# Side-chain swaps in a minibinder for a putative acyl-CoA thioester hydrolase

The binder covered one face of a target helix, the loop after it and the edge of a neighboring strand, a largely nonpolar surface bordered by charged residues. The target was a putative acyl-CoA thioester hydrolase from Pseudomonadota, and the binder a helical miniprotein of 64 residues. All structures and effects on binding came from a prediction model, not from laboratory tests.

Target sequence: MPAESEIRTIELILPEQANHYGTLFGGHALALMAKSAFVAAVRHADCAVVMARSDRVDFATPIRVGEMLELVARVARTGRSSMTVEVEATARSIGGAGARTALSGRFEMVAVDGQGRPRAVGTEVS

Starting binder: GEEMDLEEMKEKLKELGAVEFFGDEESFEEFVRFAASRKNRKKAIAILKGMAANIKKVKKQANQ

Predicted starting complex, target first:
Amino acid sequence: MPAESEIRTIELILPEQANHYGTLFGGHALALMAKSAFVAAVRHADCAVVMARSDRVDFATPIRVGEMLELVARVARTGRSSMTVEVEATARSIGGAGARTALSGRFEMVAVDGQGRPRAVGTEVS
Amino acid sequence: GEEMDLEEMKEKLKELGAVEFFGDEESFEEFVRFAASRKNRKKAIAILKGMAANIKKVKKQANQ
């Protein structure tokens, strides 16, 4: 698939996204990954998409307020109406020496028409 | 007509938490501009309706 099906975003983790101990809420971490997957799928299919399911979601390390999170989402596979989007998020402490993989997940996205029914993604059949 | 529908949809998305879903208002606005740049107004609306559905689904999952 074309390289333009890959989306990269940078997020700064803010206090309102974290619990009392300064750790990013797991729900917000999932939302960030799901957003990246959604955008990648829409740009790939050039139509409406909906998330059917998420799996292989891994919260490898805690993410803290003040860290920068780089999310990379790419369409790894395209079926007739479905797309598998893989998301990997790398966290970096401001001023820190290195980055670490903090989140990863796989999102099944389905291209839909205006009625919410599945439709073909671009060129039919792979 | 259809310009009003896009602006109405944008406001509804903000009420659903689209700015939070995107992480900031600029990212949300950029995506709306991307959808609106589709010369097919029905396609643009469909893409934005898909966003609303995904926001709702993510909110359900995040409440675990």

Each mutant was made from, and compared with, the working design, meaning the best one up to that point.

## A46P

Ala46, in the binder's fourth helix, only grazed the target's Ala48 and Gly114. The predicted interaction suffered badly with A46P, and the model could not place the binder reliably. Proline lacks the backbone NH that a helix needs, so it probably distorted this one.

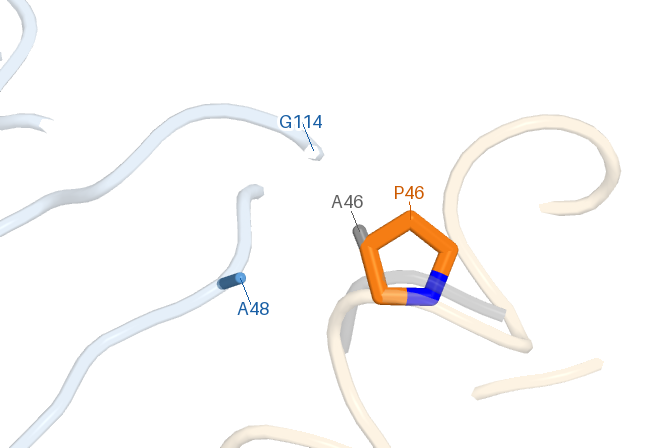
A46P near target Ala48 and Gly114, with the old side chain gray, the new one orange and target residues blue. Only one of the repeated predictions is pictured each time, with dashes for its possible hydrogen bonds; the description keeps to bonds found in a majority of the models.

## I47V and A62H

Further along that helix, Ile47 rested on the target's Val42 and Cys47, and Ala62 on its Gly27. When both swaps were introduced, the modelled complex was far weaker and its arrangement uncertain. Valine may have left a gap, or histidine may have crowded a close approach to the target's backbone.

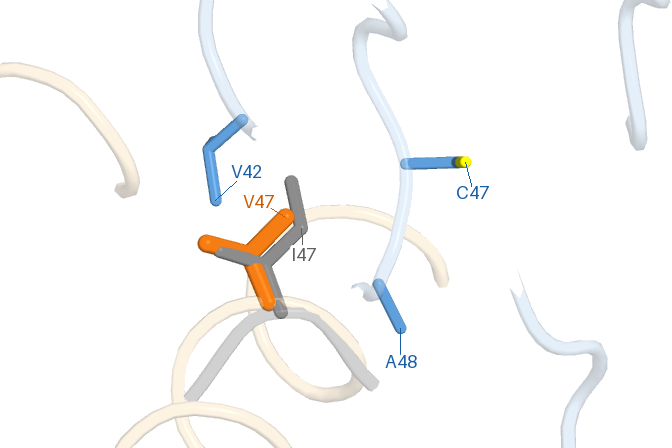
I47V with target Val42, Cys47 and Ala48.

## G23S

Gly23 lay in a binder loop, just brushing the target's Glu11. With G23S, predicted binding weakened sharply and no dependable pose emerged. So faint a contact did not explain this, but the loop may have needed backbone angles that glycine adopts most easily.

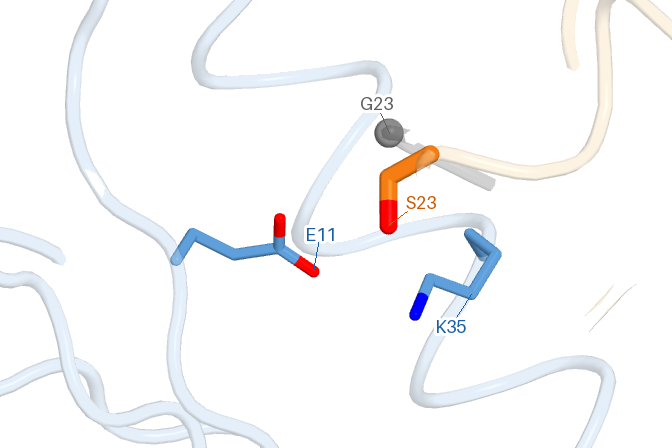
G23S laid onto the earlier design's pose, with target Glu11 and Lys35.

## F21L

Phe21, in the binder's second helix, leaned on the target's Lys35. Bearing F21L, the binder was predicted to bind much more strongly, and this mutant became the working design.

Leu21 touched Ala31, Leu32 and Lys35 on the target helix, and its backbone hydrogen-bonded to that lysine. Binder Val58 also reached target Leu30, while binder Asn54 lost its contact with target Val50 and its hydrogen bonds to the backbone of target Val49 and Met51. The smaller, more flexible leucine probably seated against the helix better than a flat ring could.

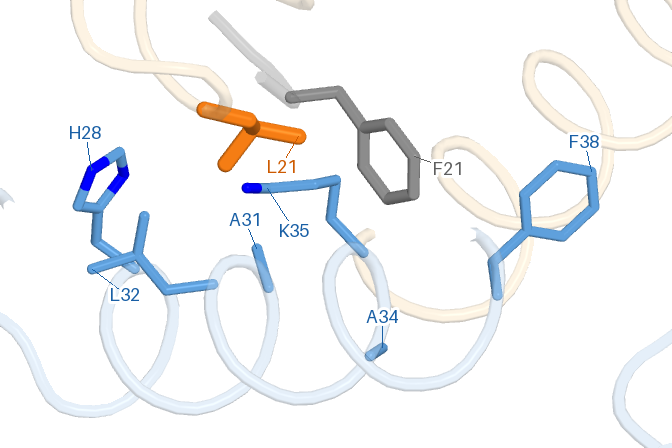
F21L with target His28, Ala31, Leu32, Ala34, Lys35 and Phe38.

## M51F

The binder's Met51, in the fourth helix, lay against the target's Phe38. M51F was tried, and binding dropped steeply, per the model. The new ring touched target Lys35 as well as Phe38, and binder Glu20 settled on target His28. These added contacts did not account for the loss.

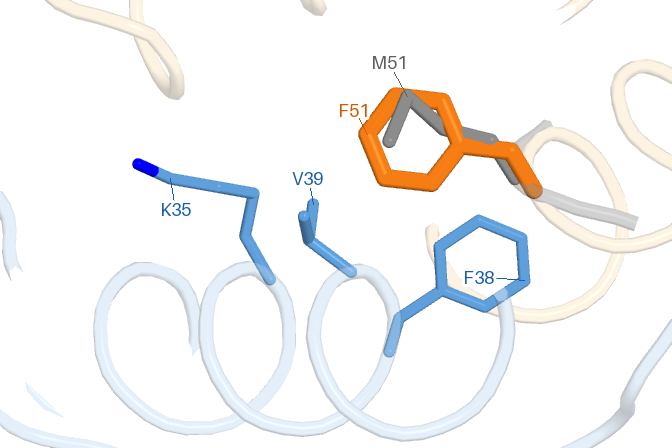
M51F with target Lys35, Phe38 and Val39.

## R38I, K43L and N54Y

Binder Arg38, in a loop, and Lys43, in the fourth helix, both formed salt bridges with the target's Asp46, and the lysine also hydrogen-bonded to its backbone. Binder Asn54 touched target Phe38. Against the working design, this mutant likely lost by a wide margin on predicted binding, and it had no credible pose. Stripping both positive partners from the aspartate was a plausible cause, though the bulky tyrosine may have contributed.

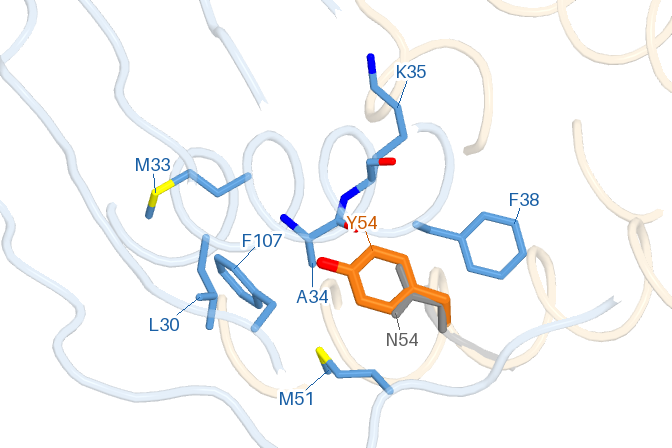
N54Y laid onto the earlier design's pose, with target residues including Ala34, Phe38 and Met51.

## M51V

This swap put valine in place of binder Met51, which still rested on target Phe38. The computed interaction suffered heavily, leaving the binder's position unresolved. Valine is short, β-branched and a poor helix former, so it may have both fallen short of the ring and loosened the helix.

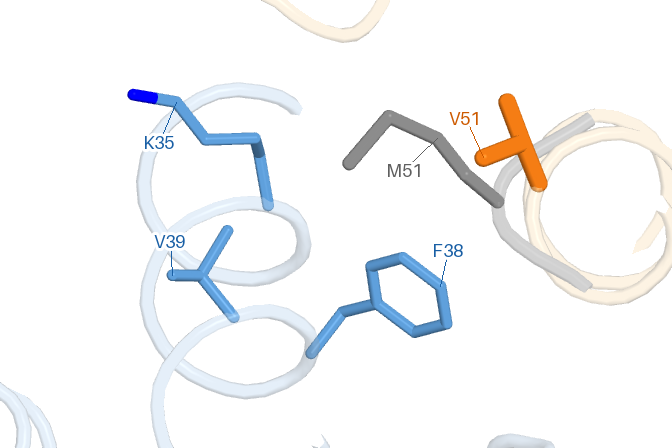
M51V with target Lys35, Phe38 and Val39.

## E20R, A46Y and K57V

Binder Glu20 skimmed the target's Glu11, Gln17, His28 and Leu32, and binder Ala46 skimmed its Ala48. Binder Lys57 lay on target Met51 and hydrogen-bonded to the backbone of that residue and Ala52. When the three swaps were introduced, the predicted complex was much weaker, with no trustworthy structure. Valine could not make the lysine's hydrogen bonds, but the charge reversal or the large tyrosine could also have been responsible.

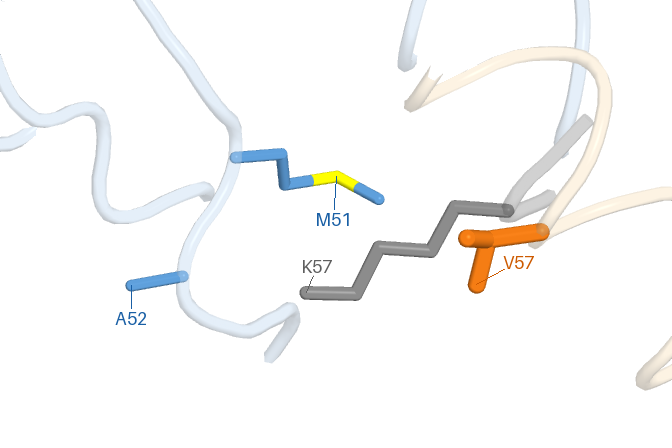
K57V laid onto the earlier design's pose, with target Met51 and Ala52.

## G50A and N54H

In the binder's fourth helix, Gly50 hardly reached the target's Phe38 and Val49, while Asn54 touched Phe38. With G50A and N54H, predicted binding improved, and both were carried forward.

Ala50 met target Phe38 and Ala48. His54 lay against target Ala34, Phe38 and Met51 and hydrogen-bonded to the Ala34 backbone. Binder Val58 also gained that alanine, though Lys57 lost its bond to target Ala52. The added methyl probably filled a gap and steadied the helix, while histidine combined ring packing with a polar contact. Their separate shares were unknown.

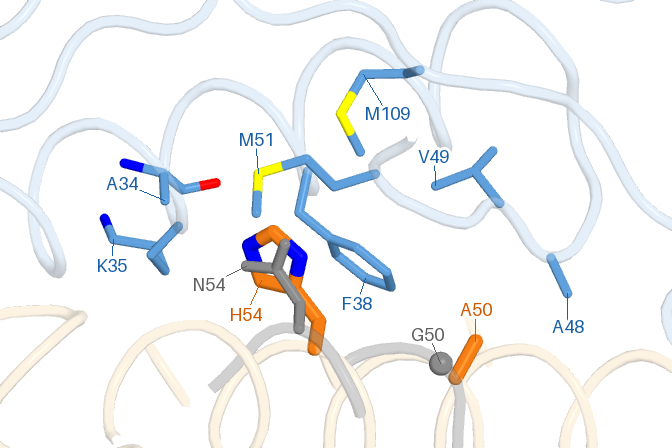
N54H and G50A with target residues including Ala34, Phe38, Ala48 and Met51.

## F34W, M51F and Q61M

Phe34, in the binder's third helix, touched the target's Arg43. Binder Met51 lay on target Phe38, and binder Gln61 grazed target Met51. Bearing these three swaps, the binder was expected to bind more strongly, and all entered the working design.

Trp34 spanned target Val42 and Arg43, Phe51 touched target Lys35 and Phe38, and Met61 reached target Leu30 and Met51. Broader nonpolar contact probably helped. M51F alone had fared far worse, so either its new neighbors suited it or the other two swaps outweighed its cost.

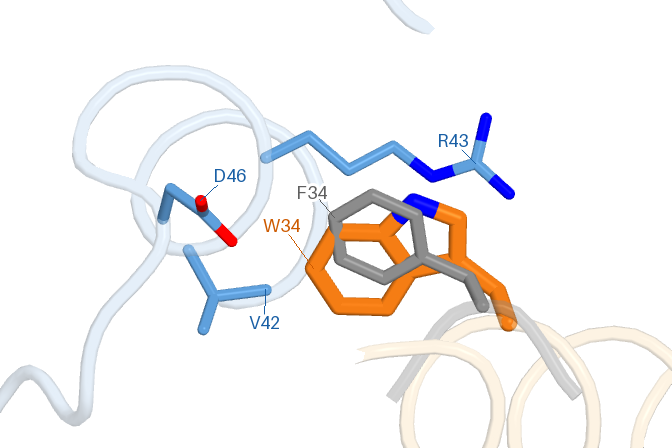
F34W with target Val42, Arg43 and Asp46.

## W34F, A50G and H54D

Binder Trp34 covered target Val42 and Arg43, Ala50 met target Phe38 and Ala48, and His54 contacted target Ala34, Phe38 and Met51. This combination was tried, and modelled binding fell drastically, with no reliable pose. Two swaps restored smaller residues that earlier designs had tolerated. That cast suspicion on the aspartate, a charge amid nonpolar groups, without isolating it.

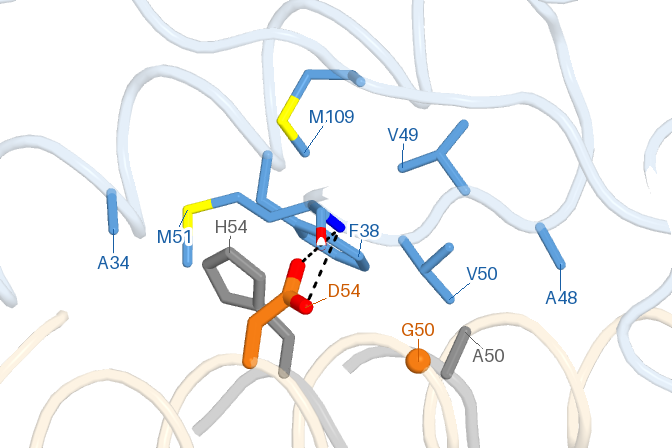
H54D and A50G with target residues including Ala34, Phe38, Ala48 and Met51.

## F31Y, F51I and H54T

Phe31, in the binder's third helix, sat on the target's Phe38, Val39 and Val42. Binder Phe51 touched target Lys35 and Phe38, and His54 bridged target Ala34, Phe38 and Met51. Against the working design, the mutant likely lost heavily on computed binding. Each new residue kept only target Phe38, and binder Val58 left target Leu30 and Ala34. The added hydroxyl and two smaller, branched side chains apparently fitted this nonpolar patch poorly.

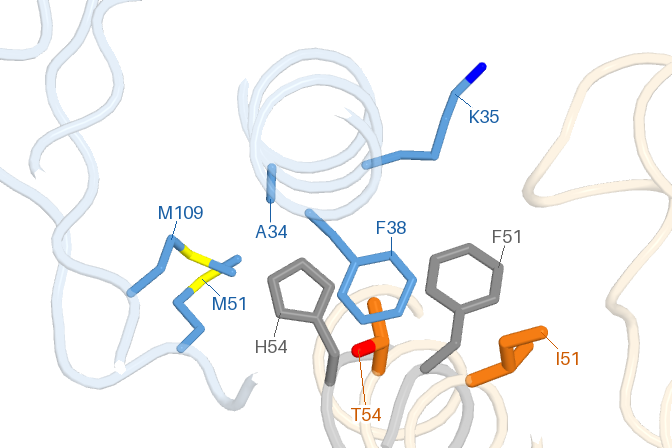
H54T and F51I with target Ala34, Lys35, Phe38, Met51 and Met109.

## L21K

Binder Leu21 rested on target Ala31 and Lys35, with a backbone hydrogen bond to the latter. The predicted interaction suffered greatly with L21K. The new lysine scarcely reached target Lys35, binder Phe51 lost that residue, and binder Val58 lost target Leu30. Repulsion between the lysines and the loss of nonpolar packing were the likely reasons.

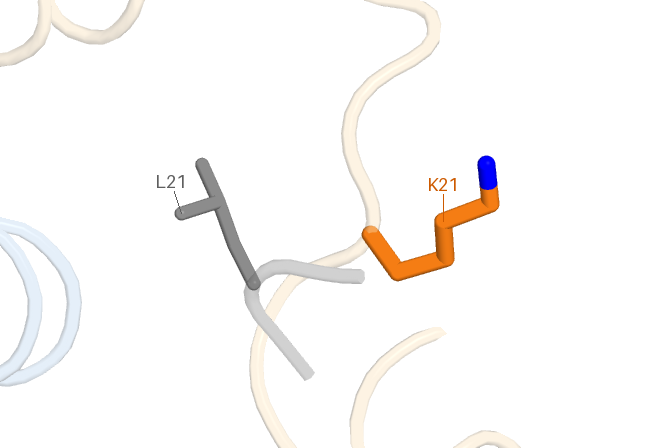
L21K, with the old binder laid onto the new pose and no target residue close enough to draw.

## G23N and R38K

In the binder's loops, Gly23 brushed target Glu11 and Arg38 paired with target Asp46. When both were replaced, the modelled complex was far weaker and could not be positioned with confidence. Lysine preserved the charge, so the earlier G23S result suggested that losing glycine was the larger problem.

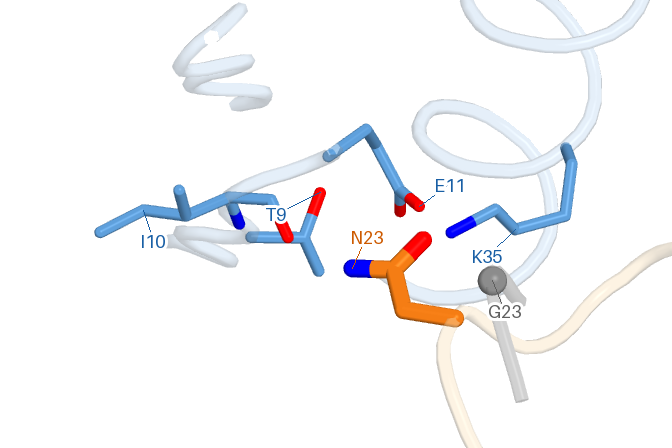
G23N laid onto the earlier design's pose, with target Thr9, Ile10, Glu11 and Lys35.

## F22V, G23A and A62V

Binder Phe22, in the second helix, covered target Lys35 and Val39. Binder Gly23 lay near target Glu11, and Ala62 on target Gly27. With these swaps, predicted binding weakened greatly. Val22 no longer reached target Val39, while Ala23 and Val62 kept the old contacts. Binder Lys43 lost its hydrogen bond to the target backbone, and Val58 lost target Leu30 and Ala34. Removing the ring or the glycine may have shifted the whole binder.

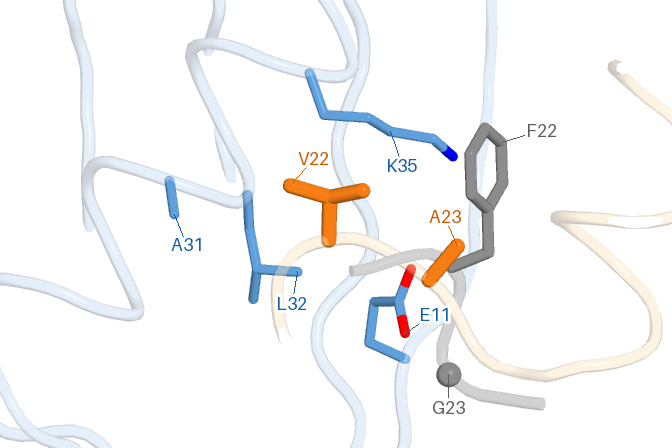
F22V and G23A with target Glu11, Ala31, Leu32 and Lys35, the old binder laid onto the new pose.

## L21V, N40H and A50V

Binder Leu21 contacted target Ala31 and Lys35, the loop residue Asn40 grazed target Ser126, and Ala50 met target Phe38 and Ala48. Bearing the three swaps, the binder was predicted to bind far less strongly. Val21 kept only its packing on target Lys35, and His40 merely brushed target Glu124. Binder Val50 added target Val49 and Val50, but those contacts may have reflected crowding, or simply failed to offset the losses at binder position 21.

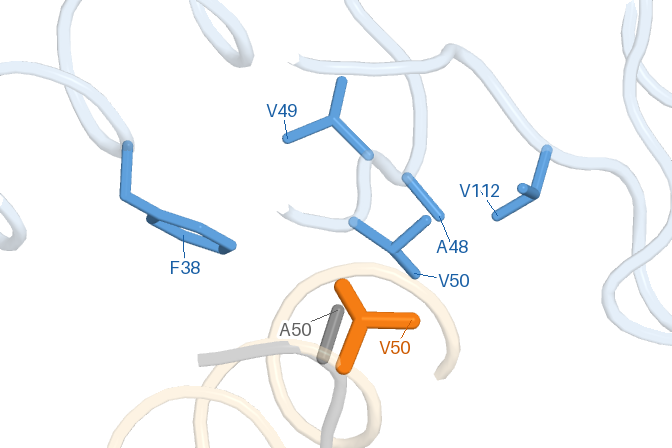
A50V with target Phe38, Ala48, Val49, Val50 and Val112.

## W34E and K57W

Binder Trp34 lay across target Val42 and Arg43, while Lys57 touched target Met51 and hydrogen-bonded to its backbone. The pair was tried, and binding dropped, per the model, though less than for the other rejected mutants. Glu34 formed a salt bridge with target Arg43, but both it and binder Phe31 lost target Val42. Trp57 stayed on target Met51 without the hydrogen bond, and binder Met61 lost that contact. An exposed salt bridge probably could not repay these losses.

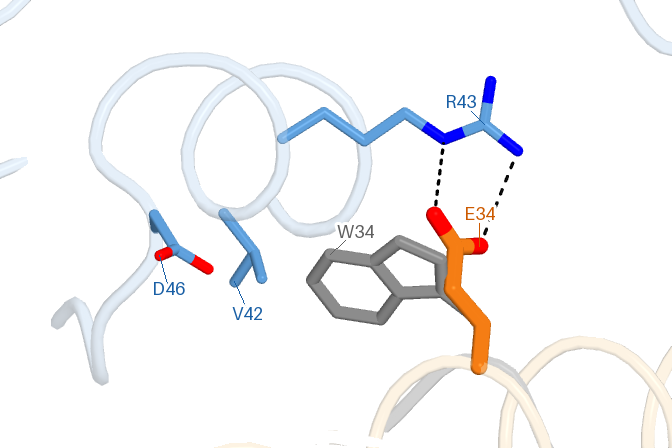
W34E with target Val42, Arg43 and Asp46.

## R38K, F51W and M61L

Binder Arg38 paired with target Asp46, Phe51 touched target Lys35 and Phe38, and Met61 spanned target Leu30 and Met51. Against the working design, this mutant likely lost by far on predicted binding. Lys38 and Trp51 kept the same partners, but Leu61 missed target Met51. Binder Phe31, Val58 and Ala62 lost target Phe38, Leu30 and Gly27, respectively. The larger tryptophan may have wedged the surfaces apart, although it was never tried alone.

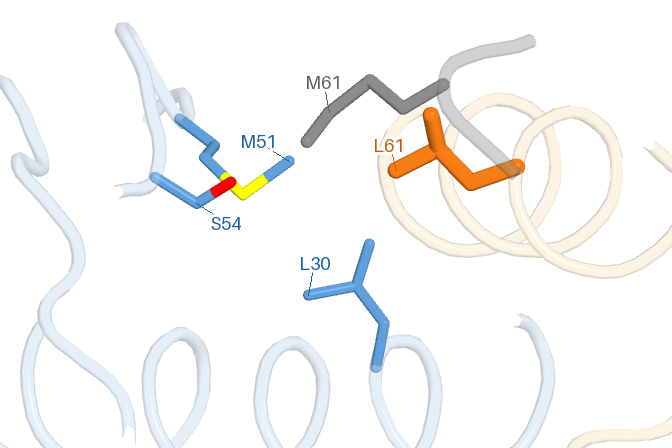
M61L with target Leu30, Met51 and Ser54.

## The final design

The best design carried F21L, F34W, G50A, M51F, N54H and Q61M. Its predicted binding was far better than that of the start, and its interface was modelled with confidence.

Final binder: GEEMDLEEMKEKLKELGAVELFGDEESFEEFVRWAASRKNRKKAIAILKAFAAHIKKVKKMANQ

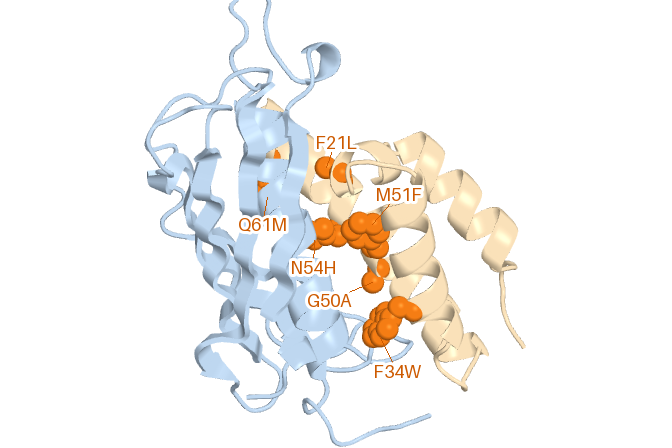
The final complex, with the target pale blue, the binder pale orange and side chains changed from the start as orange spheres.

## What the target wants from a binder

The predictions favored close nonpolar packing along the target helix. Target Phe38 was the hub, surrounded by binder Phe31, Ala50, Phe51 and His54, the last also hydrogen-bonding to the target backbone. Phenylalanine at binder position 51 appeared in an improved design only alongside other swaps. Leucine at binder position 21 gave the one gain traceable to a single swap, and it shared target Lys35 with binder Phe22. Binder Trp34 and Ile47 covered target Val42, while Val58 and Met61 covered target Leu30.

At the edges, the favored designs kept binder Arg38 and Lys43 beside target Asp46, and Lys57 against the target strand's backbone. The predictions argued against replacing binder Gly23, putting proline in the fourth helix, placing lysine at position 21 or shortening position 51 to valine. Less certainly, since these swaps came in groups, they disfavored acidic residues at binder positions 34 and 54 and extra bulk beyond Ala50, Phe51 and Ala62.